The target is 3-dehydroquinate dehydratase.

Target sequence: MKTVTVLNGPNLNMLGLRQPHIYGAATLDDVESLCAETALELGLGIDFRQSNIEGELVSWIQECRGRSSGIIINPAAYTTTSIAILDALLIADQPVIEVHITNIHRREEFRQHSYVSKVATGVICGLGVAGYALALRAMAGILADQQEDDE

Starting binder: GLTADDARELLAQLVAIYARQLRRFERFRPMLSPENRARYDRKYDRNARRIRRMAERLRRILERERQ

Computed backbone of the complex, before any changes:
Amino acid sequence: MKTVTVLNGPNLNMLGLRQPHIYGAATLDDVESLCAETALELGLGIDFRQSNIEGELVSWIQECRGRSSGIIINPAAYTTTSIAILDALLIADQPVIEVHITNIHRREEFRQHSYVSKVATGVICGLGVAGYALALRAMAGILADQQEDDE
Amino acid sequence: GLTADDARELLAQLVAIYARQLRRFERFRPMLSPENRARYDRKYDRNARRIRRMAERLRRILERERQ
Repeated sequence: MKTVTVLNGPNLNMLGLRQPHIYGAATLDDVESLCAETALELGLGIDFRQSNIEGELVSWIQECRGRSSGIIINPAAYTTTSIAILDALLIADQPVIEVHITNIHRREEFRQHSYVSKVATGVICGLGVAGYALALRAMAGILADQQEDDE
Repeated sequence: GLTADDARELLAQLVAIYARQLRRFERFRPMLSPENRARYDRKYDRNARRIRRMAERLRRILERERQ
């Protein structure tokens, strides 16, 4: 069984408690439950994590090498600043889908540029927490194509 | 299709998710206003039901593998 790692950057632990008019009422636990249900439907395992600490995210991405088959990441504020996360994603050597709850292209200019997008296979933004489920479905397709090529 | 070993691994994962979410909610629930407490009770009840449905589906896979 293949496992997908779902990583969540800073402040996402406060989802649903802060600014629900911007980010919606769903909590991170709601997102985890949605991801678990979607992964089960796809025959995938998940490893769902959140950190406010850049270095912890970097270390977790490194652990994905040889342990998971793909990474879904919402880098949150580290989207615009973290070369460290970009470099770690290159080391992980697996498909990456970047997710944002909001449409970052409709927000302040300083939120619109992503280091993660330089390595991501695809980006999903502006579709709320449903974007995580969509990313899992896309990842399942990418992984199925890889398995077909390896056979 | 999921093997019996895959179903066992996923079931253990779901139990861990449920336990962690419940422990977290029990810690912060007393800090919520009465209105927010009721709202979060409903959210966690919905999550628990979702997890139970997933666990039941996995148990059926395990039962079929025995037969």

All structures and effects on binding here are a computer model's predictions, not measurements.

What happens if the starting binder, our first reference, takes R42A, N47R and R49A? N47 hydrogen bonds to target D30, while neither arginine has a steady partner. The mutant is predicted to impair binding. R47 reaches target T27, D29 and S33 and forms a salt bridge with D30, but binder Y44, R50 and M54 each lose some packing. The longer side chain may crowd its neighbours, though the three edits cannot be separated.

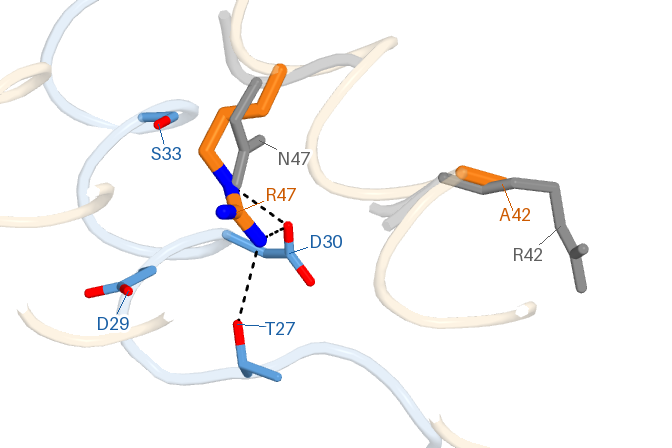
N47R and R42A by target T27, D29, D30 and S33, with old side chains gray, new ones orange and target residues blue. Dashes in these pictures mark polar contacts in a single prediction; the description keeps to bonds found in a majority of the models.

Does L10F, enlarging a leucine that rests on target M1, make a difference? It is predicted to be harmless, with no gain, so the leucine stays. The ring keeps M1 and adds target A36, A39 and L40. Touching more surface need not make a better design.

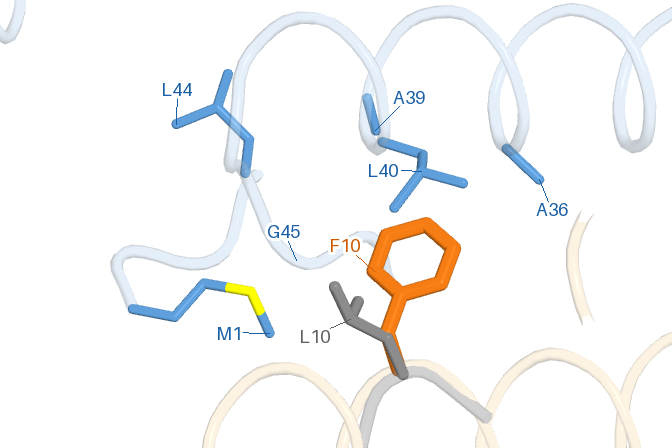
L10F among target M1, A36, A39, L40, L44 and G45.

How about D6E, R39A and N47R together? D6 lies against target M1, R39 grazes target G16, and N47 bonds to target D30. The predicted effect is strongly negative. E6 keeps its contact, A39 has none, and R47 pairs with D30 while binder R50 and M54 again lose packing. That repetition casts suspicion on R47.

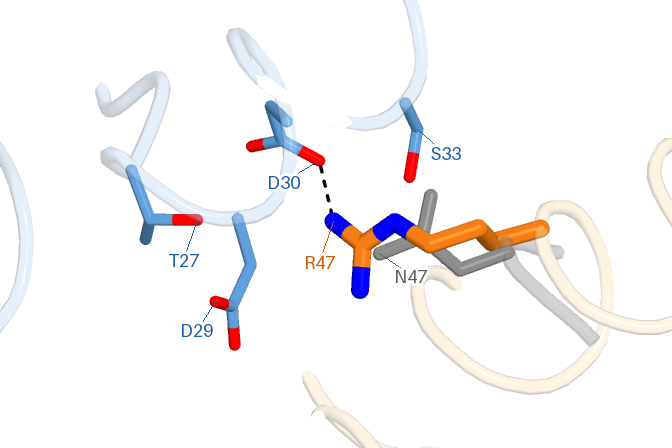
N47R beside target T27, D29, D30 and S33.

Can K43R matter when it leaves the charge alone? The lysine hydrogen bonds to the backbone of target A25 and forms a salt bridge with D30. This edit is predicted to improve binding, and the mutant becomes the reference. Arginine keeps both interactions and also nestles against A25. Elsewhere, binder R24 gains a salt bridge to target E32, and F28 and R39 gain contacts, while Y40 and Y44 lose some. A branched polar tip may suit this stretch of the target better than lysine's single amine.

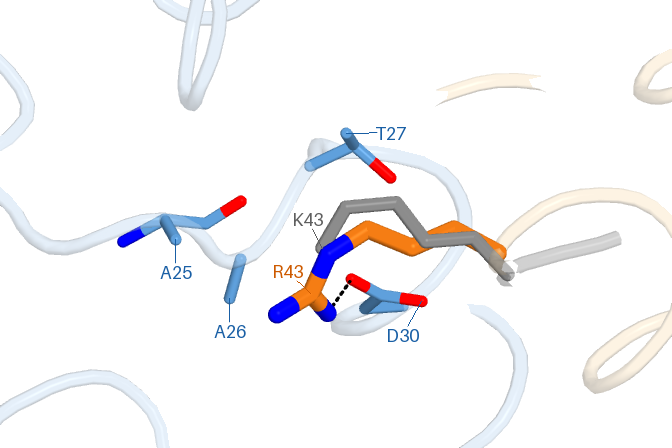
K43R with target A25, A26, T27 and D30.

What should we expect from A12R, where the alanine has no steady contact with the target? It is predicted to be helpful and is carried forward. The arginine finds no partner either. Binder Y40 regains target L17, but the contacts do not explain how the edit helps.

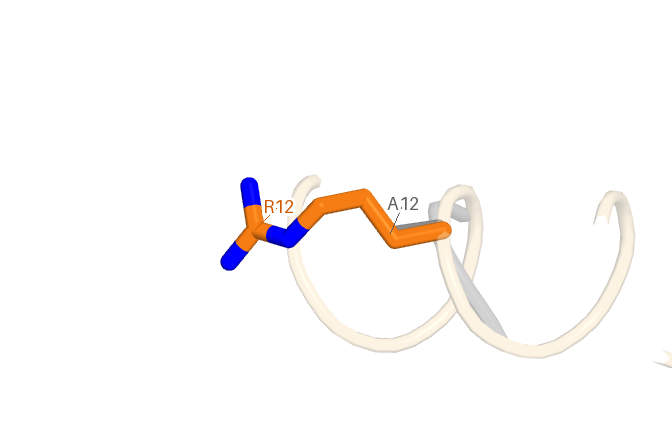
A12R, with no target residue near enough to draw.

Suppose Q21N shortens a side chain by one carbon: what follows? Q21 lies against target D29 and hydrogen bonds to its backbone, as well as to target E32 and S33. The edit is predicted to diminish binding sharply. Asparagine still touches D29 but makes none of those bonds, probably because its amide falls short.

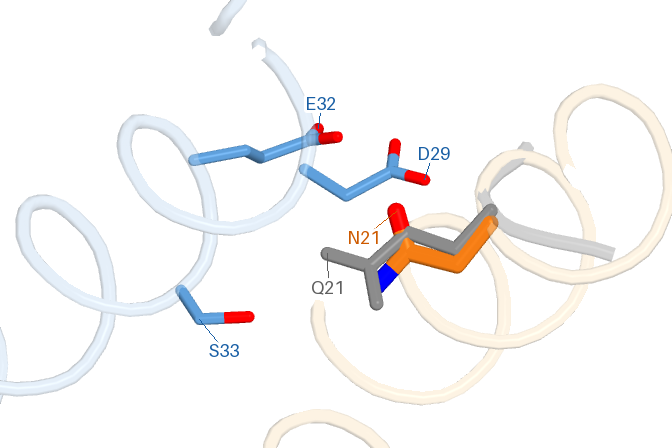
Q21N facing target D29, E32 and S33.

Does it matter if N36D puts a negative charge at a position without steady target contact? Predicted binding is about the same, and the reference stands. The aspartate also stays clear of the target, which presumably explains the tolerance.

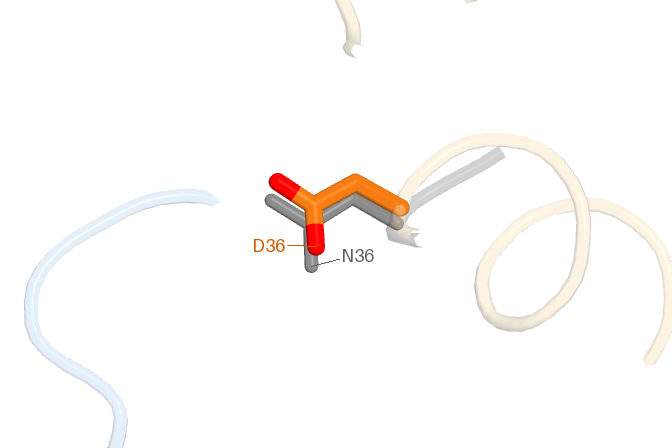
N36D, with no target residue in drawing range.

Where does R24K take us, given that the arginine forms salt bridges with target D29 and E32? The predicted effect is negative. Lysine holds only D29, and binder F28, L32 and R39 lose contacts around target M14, G16 and L17. Arginine's broad guanidinium group seems better able to span both acids.

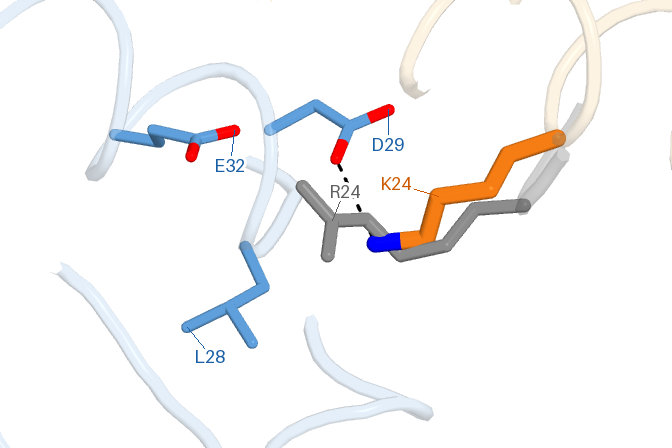
R24K near target L28, D29 and E32.

And what if Q21K brings a positive charge to where glutamine bonds with target D29, E32 and S33? This is predicted to be very harmful. Lysine forms salt bridges with both acids and keeps bonds to S33 and the D29 backbone. However, binder R20 trades target E32 for D47, and binder Y40 and R43 lose loop contacts. The new charge may compete with R20 and unsettle the surrounding network.

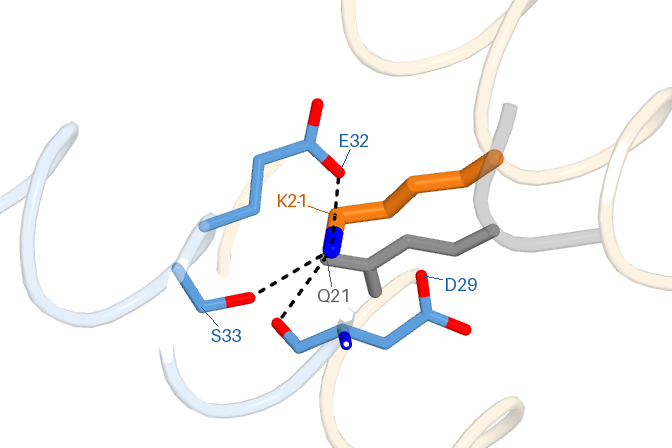
Q21K with target D29, E32 and S33.

What comes of combining V15A, F28N and N36D? Of the old residues, only F28 meets the target, at N13, M14 and L17. The combination is predicted to boost binding, and all three edits enter the reference. N28 keeps just L17, binder M31 takes up target M14, and binder R39 loses its bond to target G16. Removing the ring might let M31 settle in. N36D alone changed little, but no single edit can be credited.

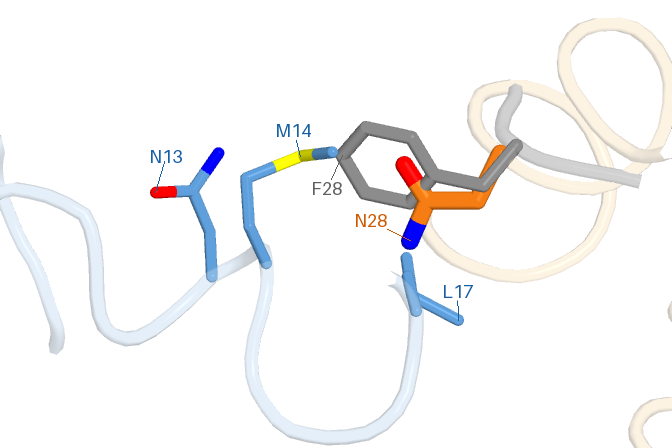
F28N beside target N13, M14 and L17.

How does a mutant with R27A, L32S and M54H fare? R27 has no steady partner, L32 brushes target L17, and M54 lies across target A36, E37 and L40. It is predicted to impair binding severely. H54 misses A36, neither A27 nor S32 holds the target, and binder M31 and Y40 lose packing. A rigid, polar ring may fit this patch less well than flexible methionine, though the other edits could contribute.

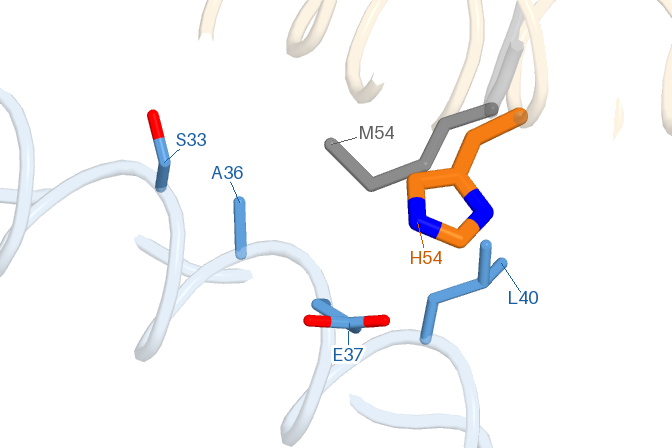
M54H against target S33, A36, E37 and L40.

What does N47R do on its own? In the current reference, the asparagine hydrogen bonds to target D30 and S33. The edit is predicted to be harmful. Arginine forms salt bridges with target D29 and D30, yet binder R50 loses target S33, M54 loses target A36, and M31 loses target M14. The first two losses accompany every R47 mutant, suggesting that the site is too tight for arginine.

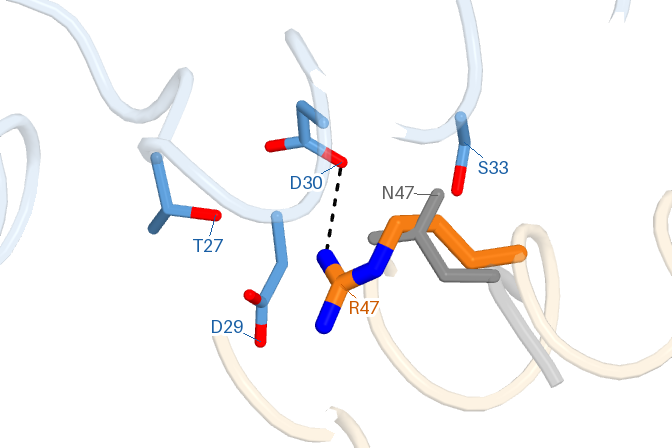
N47R amid target T27, D29, D30 and S33.

What about Q13S, Q21R and M31F? Q13 touches target G45 and bonds to the I46 backbone, Q21 links target D29, E32 and S33, and M31 rests on target M14. Together the edits are predicted to diminish binding. R21 pairs with both acids, but S13 hardly reaches I46, F31 leaves M14, and binder E9 and L58 lose their contacts. These losses may outweigh the new salt bridges, with each edit's share unknown.

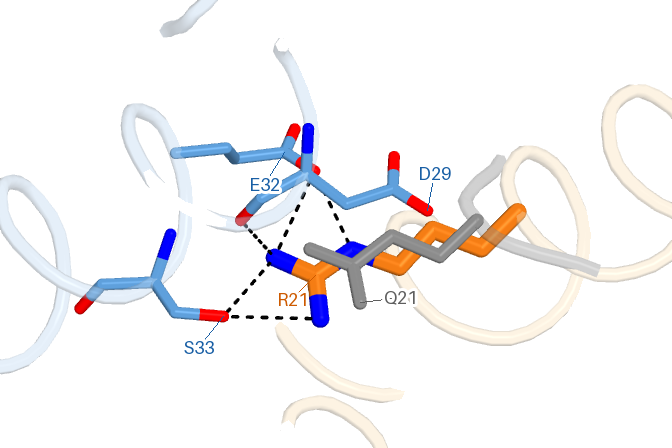
Q21R facing target D29, E32 and S33.

Will E26L, R39E and R43N shift the balance? E26 makes no steady contact, R39 skims target P20 and A25, and R43 holds target A25 and D30. The predicted effect is neutral, and the edits are not kept. L26 and E39 have no partners, and binder Y40 loses target T27. N43 hydrogen bonds to target T27 and D30, which may make up for the lost salt bridge.

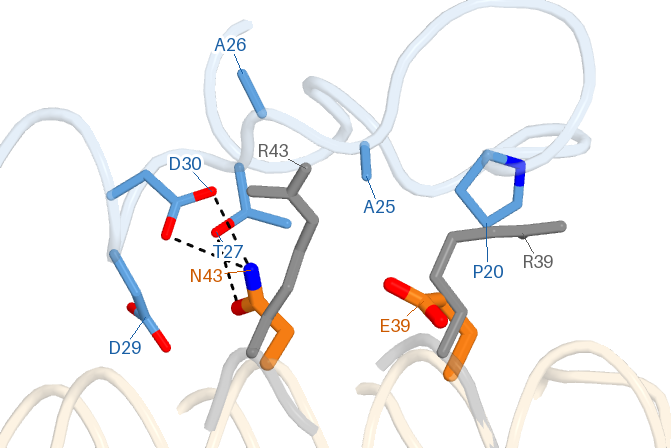
R43N and R39E near target P20, A25, A26, T27, D29 and D30.

What is the result of D6W, Q21S and R43G? On the target, D6 touches M1, Q21 bonds to D29, E32 and S33, and R43 engages A25 and D30. The predicted effect is large and negative. W6 spreads over target M1, L40 and G43, but binder S21 and G43 are left with only glancing contacts. Losing two polar anchors probably costs more than tryptophan can repay.

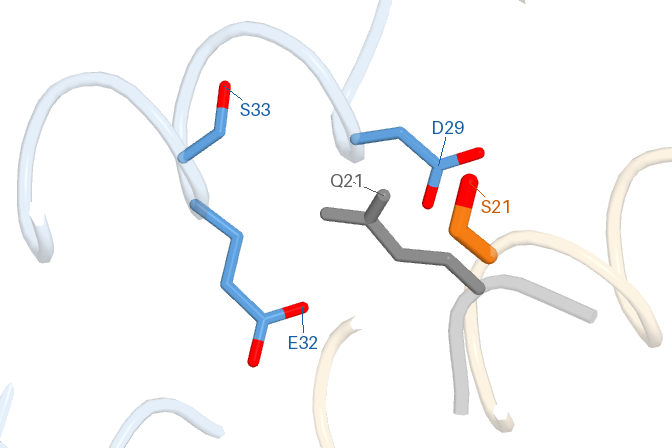
Q21S opposite target D29, E32 and S33.

How do D6N, L32I and L58H play out? The old residues meet target M1, L17 (faintly) and L40, respectively. This mutant is predicted to impair binding. All three partners remain, with I32 sitting more firmly on L17, so the contacts offer no clear explanation. Polar histidine might be a poorer match for target L40.

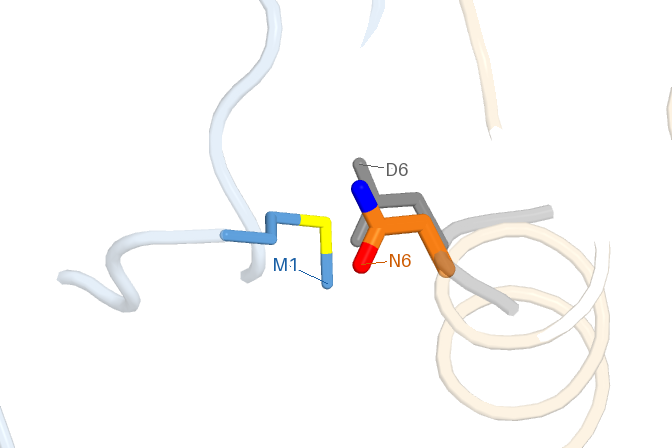
D6N next to target M1.

What if R24M, R43K and M54I arrive together? R24 touches target L28 and bridges D29 and E32, R43 holds target A25 and D30, and M54 covers target A36, E37 and L40. The set is predicted to be very harmful. K43 and I54 keep the same partners, whereas M24 scarcely reaches D29, and binder M31 loses target M14. The missing salt bridges are a likely cause, though R43K also undoes an earlier gain.

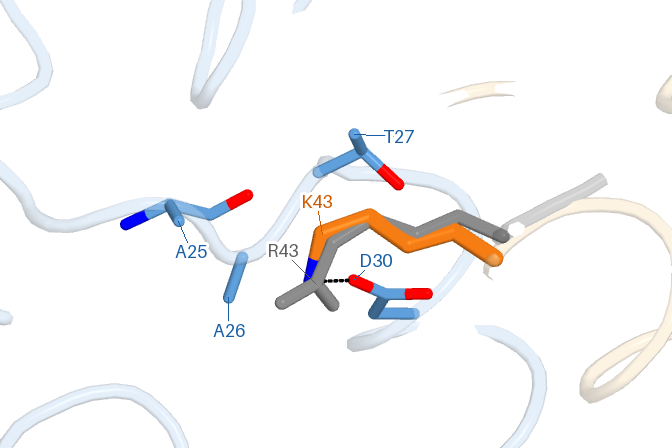
R43K with target A25, A26, T27 and D30.

Does removing a charge with E9Q matter, where the glutamate leans on target M1? The edit is predicted to be harmless but brings no advantage, so E9 stays. Glutamine makes the same contact, which apparently needs no charge.

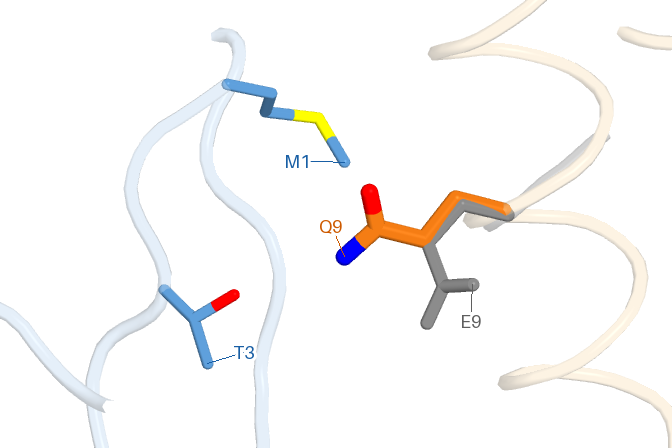
E9Q beside target M1 and T3.

And E65D, shortening a residue near the binder's end that has no steady target contact? Predicted binding hardly moves, and the reference is unchanged. Aspartate likewise stays off the target. Binder L58 slips from target L40, seemingly at little cost.

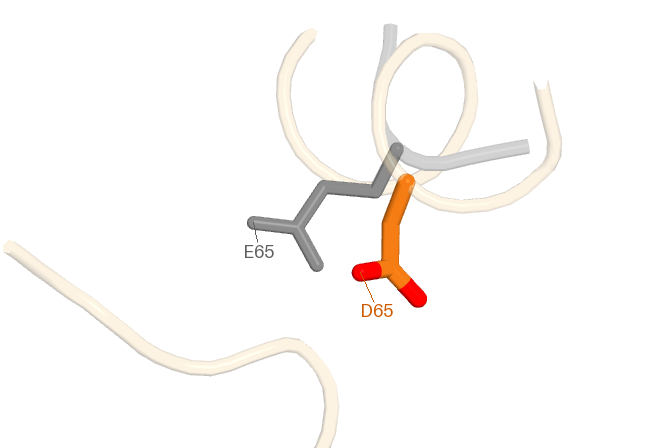
E65D, with no target residue close enough to show.

The best design carries A12R, V15A, F28N, N36D and K43R, and is predicted to bind far better than the start.

Its sequence: GLTADDARELLRQLAAIYARQLRRFERNRPMLSPEDRARYDRRYDRNARRIRRMAERLRRILERERQ

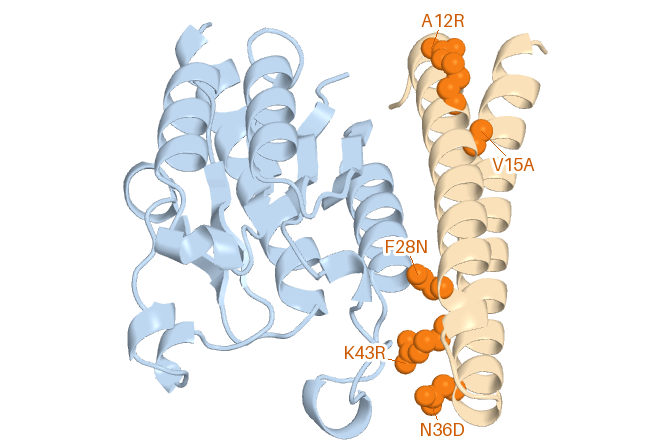
The final complex, with the target pale blue, the binder pale orange and side chains that differ from the start as orange spheres.

So what does this target want? The predictions favor a closely fitted polar network around target D29, D30, E32 and S33. On the binder's first helix, that means glutamine at 21, for its reach and neutral hydrogen bonding, flanked by arginines at 20 and 24. On the second, they favor a compact asparagine at 47 and arginine over lysine at 43, where asparagine may also serve.

Around this core, the favored design keeps Q13 on the backbone of target I46, M31 on target M14, Y40 on target L17 and T27, and nonpolar M54 and L58 against target L40, although edits tested these positions only in groups or not at all. Binder positions 9, 10, 36 and 65 tolerate the changes tried. The predictions argue against shortening or charging residue 21, replacing R24 and putting arginine at 47: even on an acidic surface, a new salt bridge may cost more in neighbouring contacts than it gains.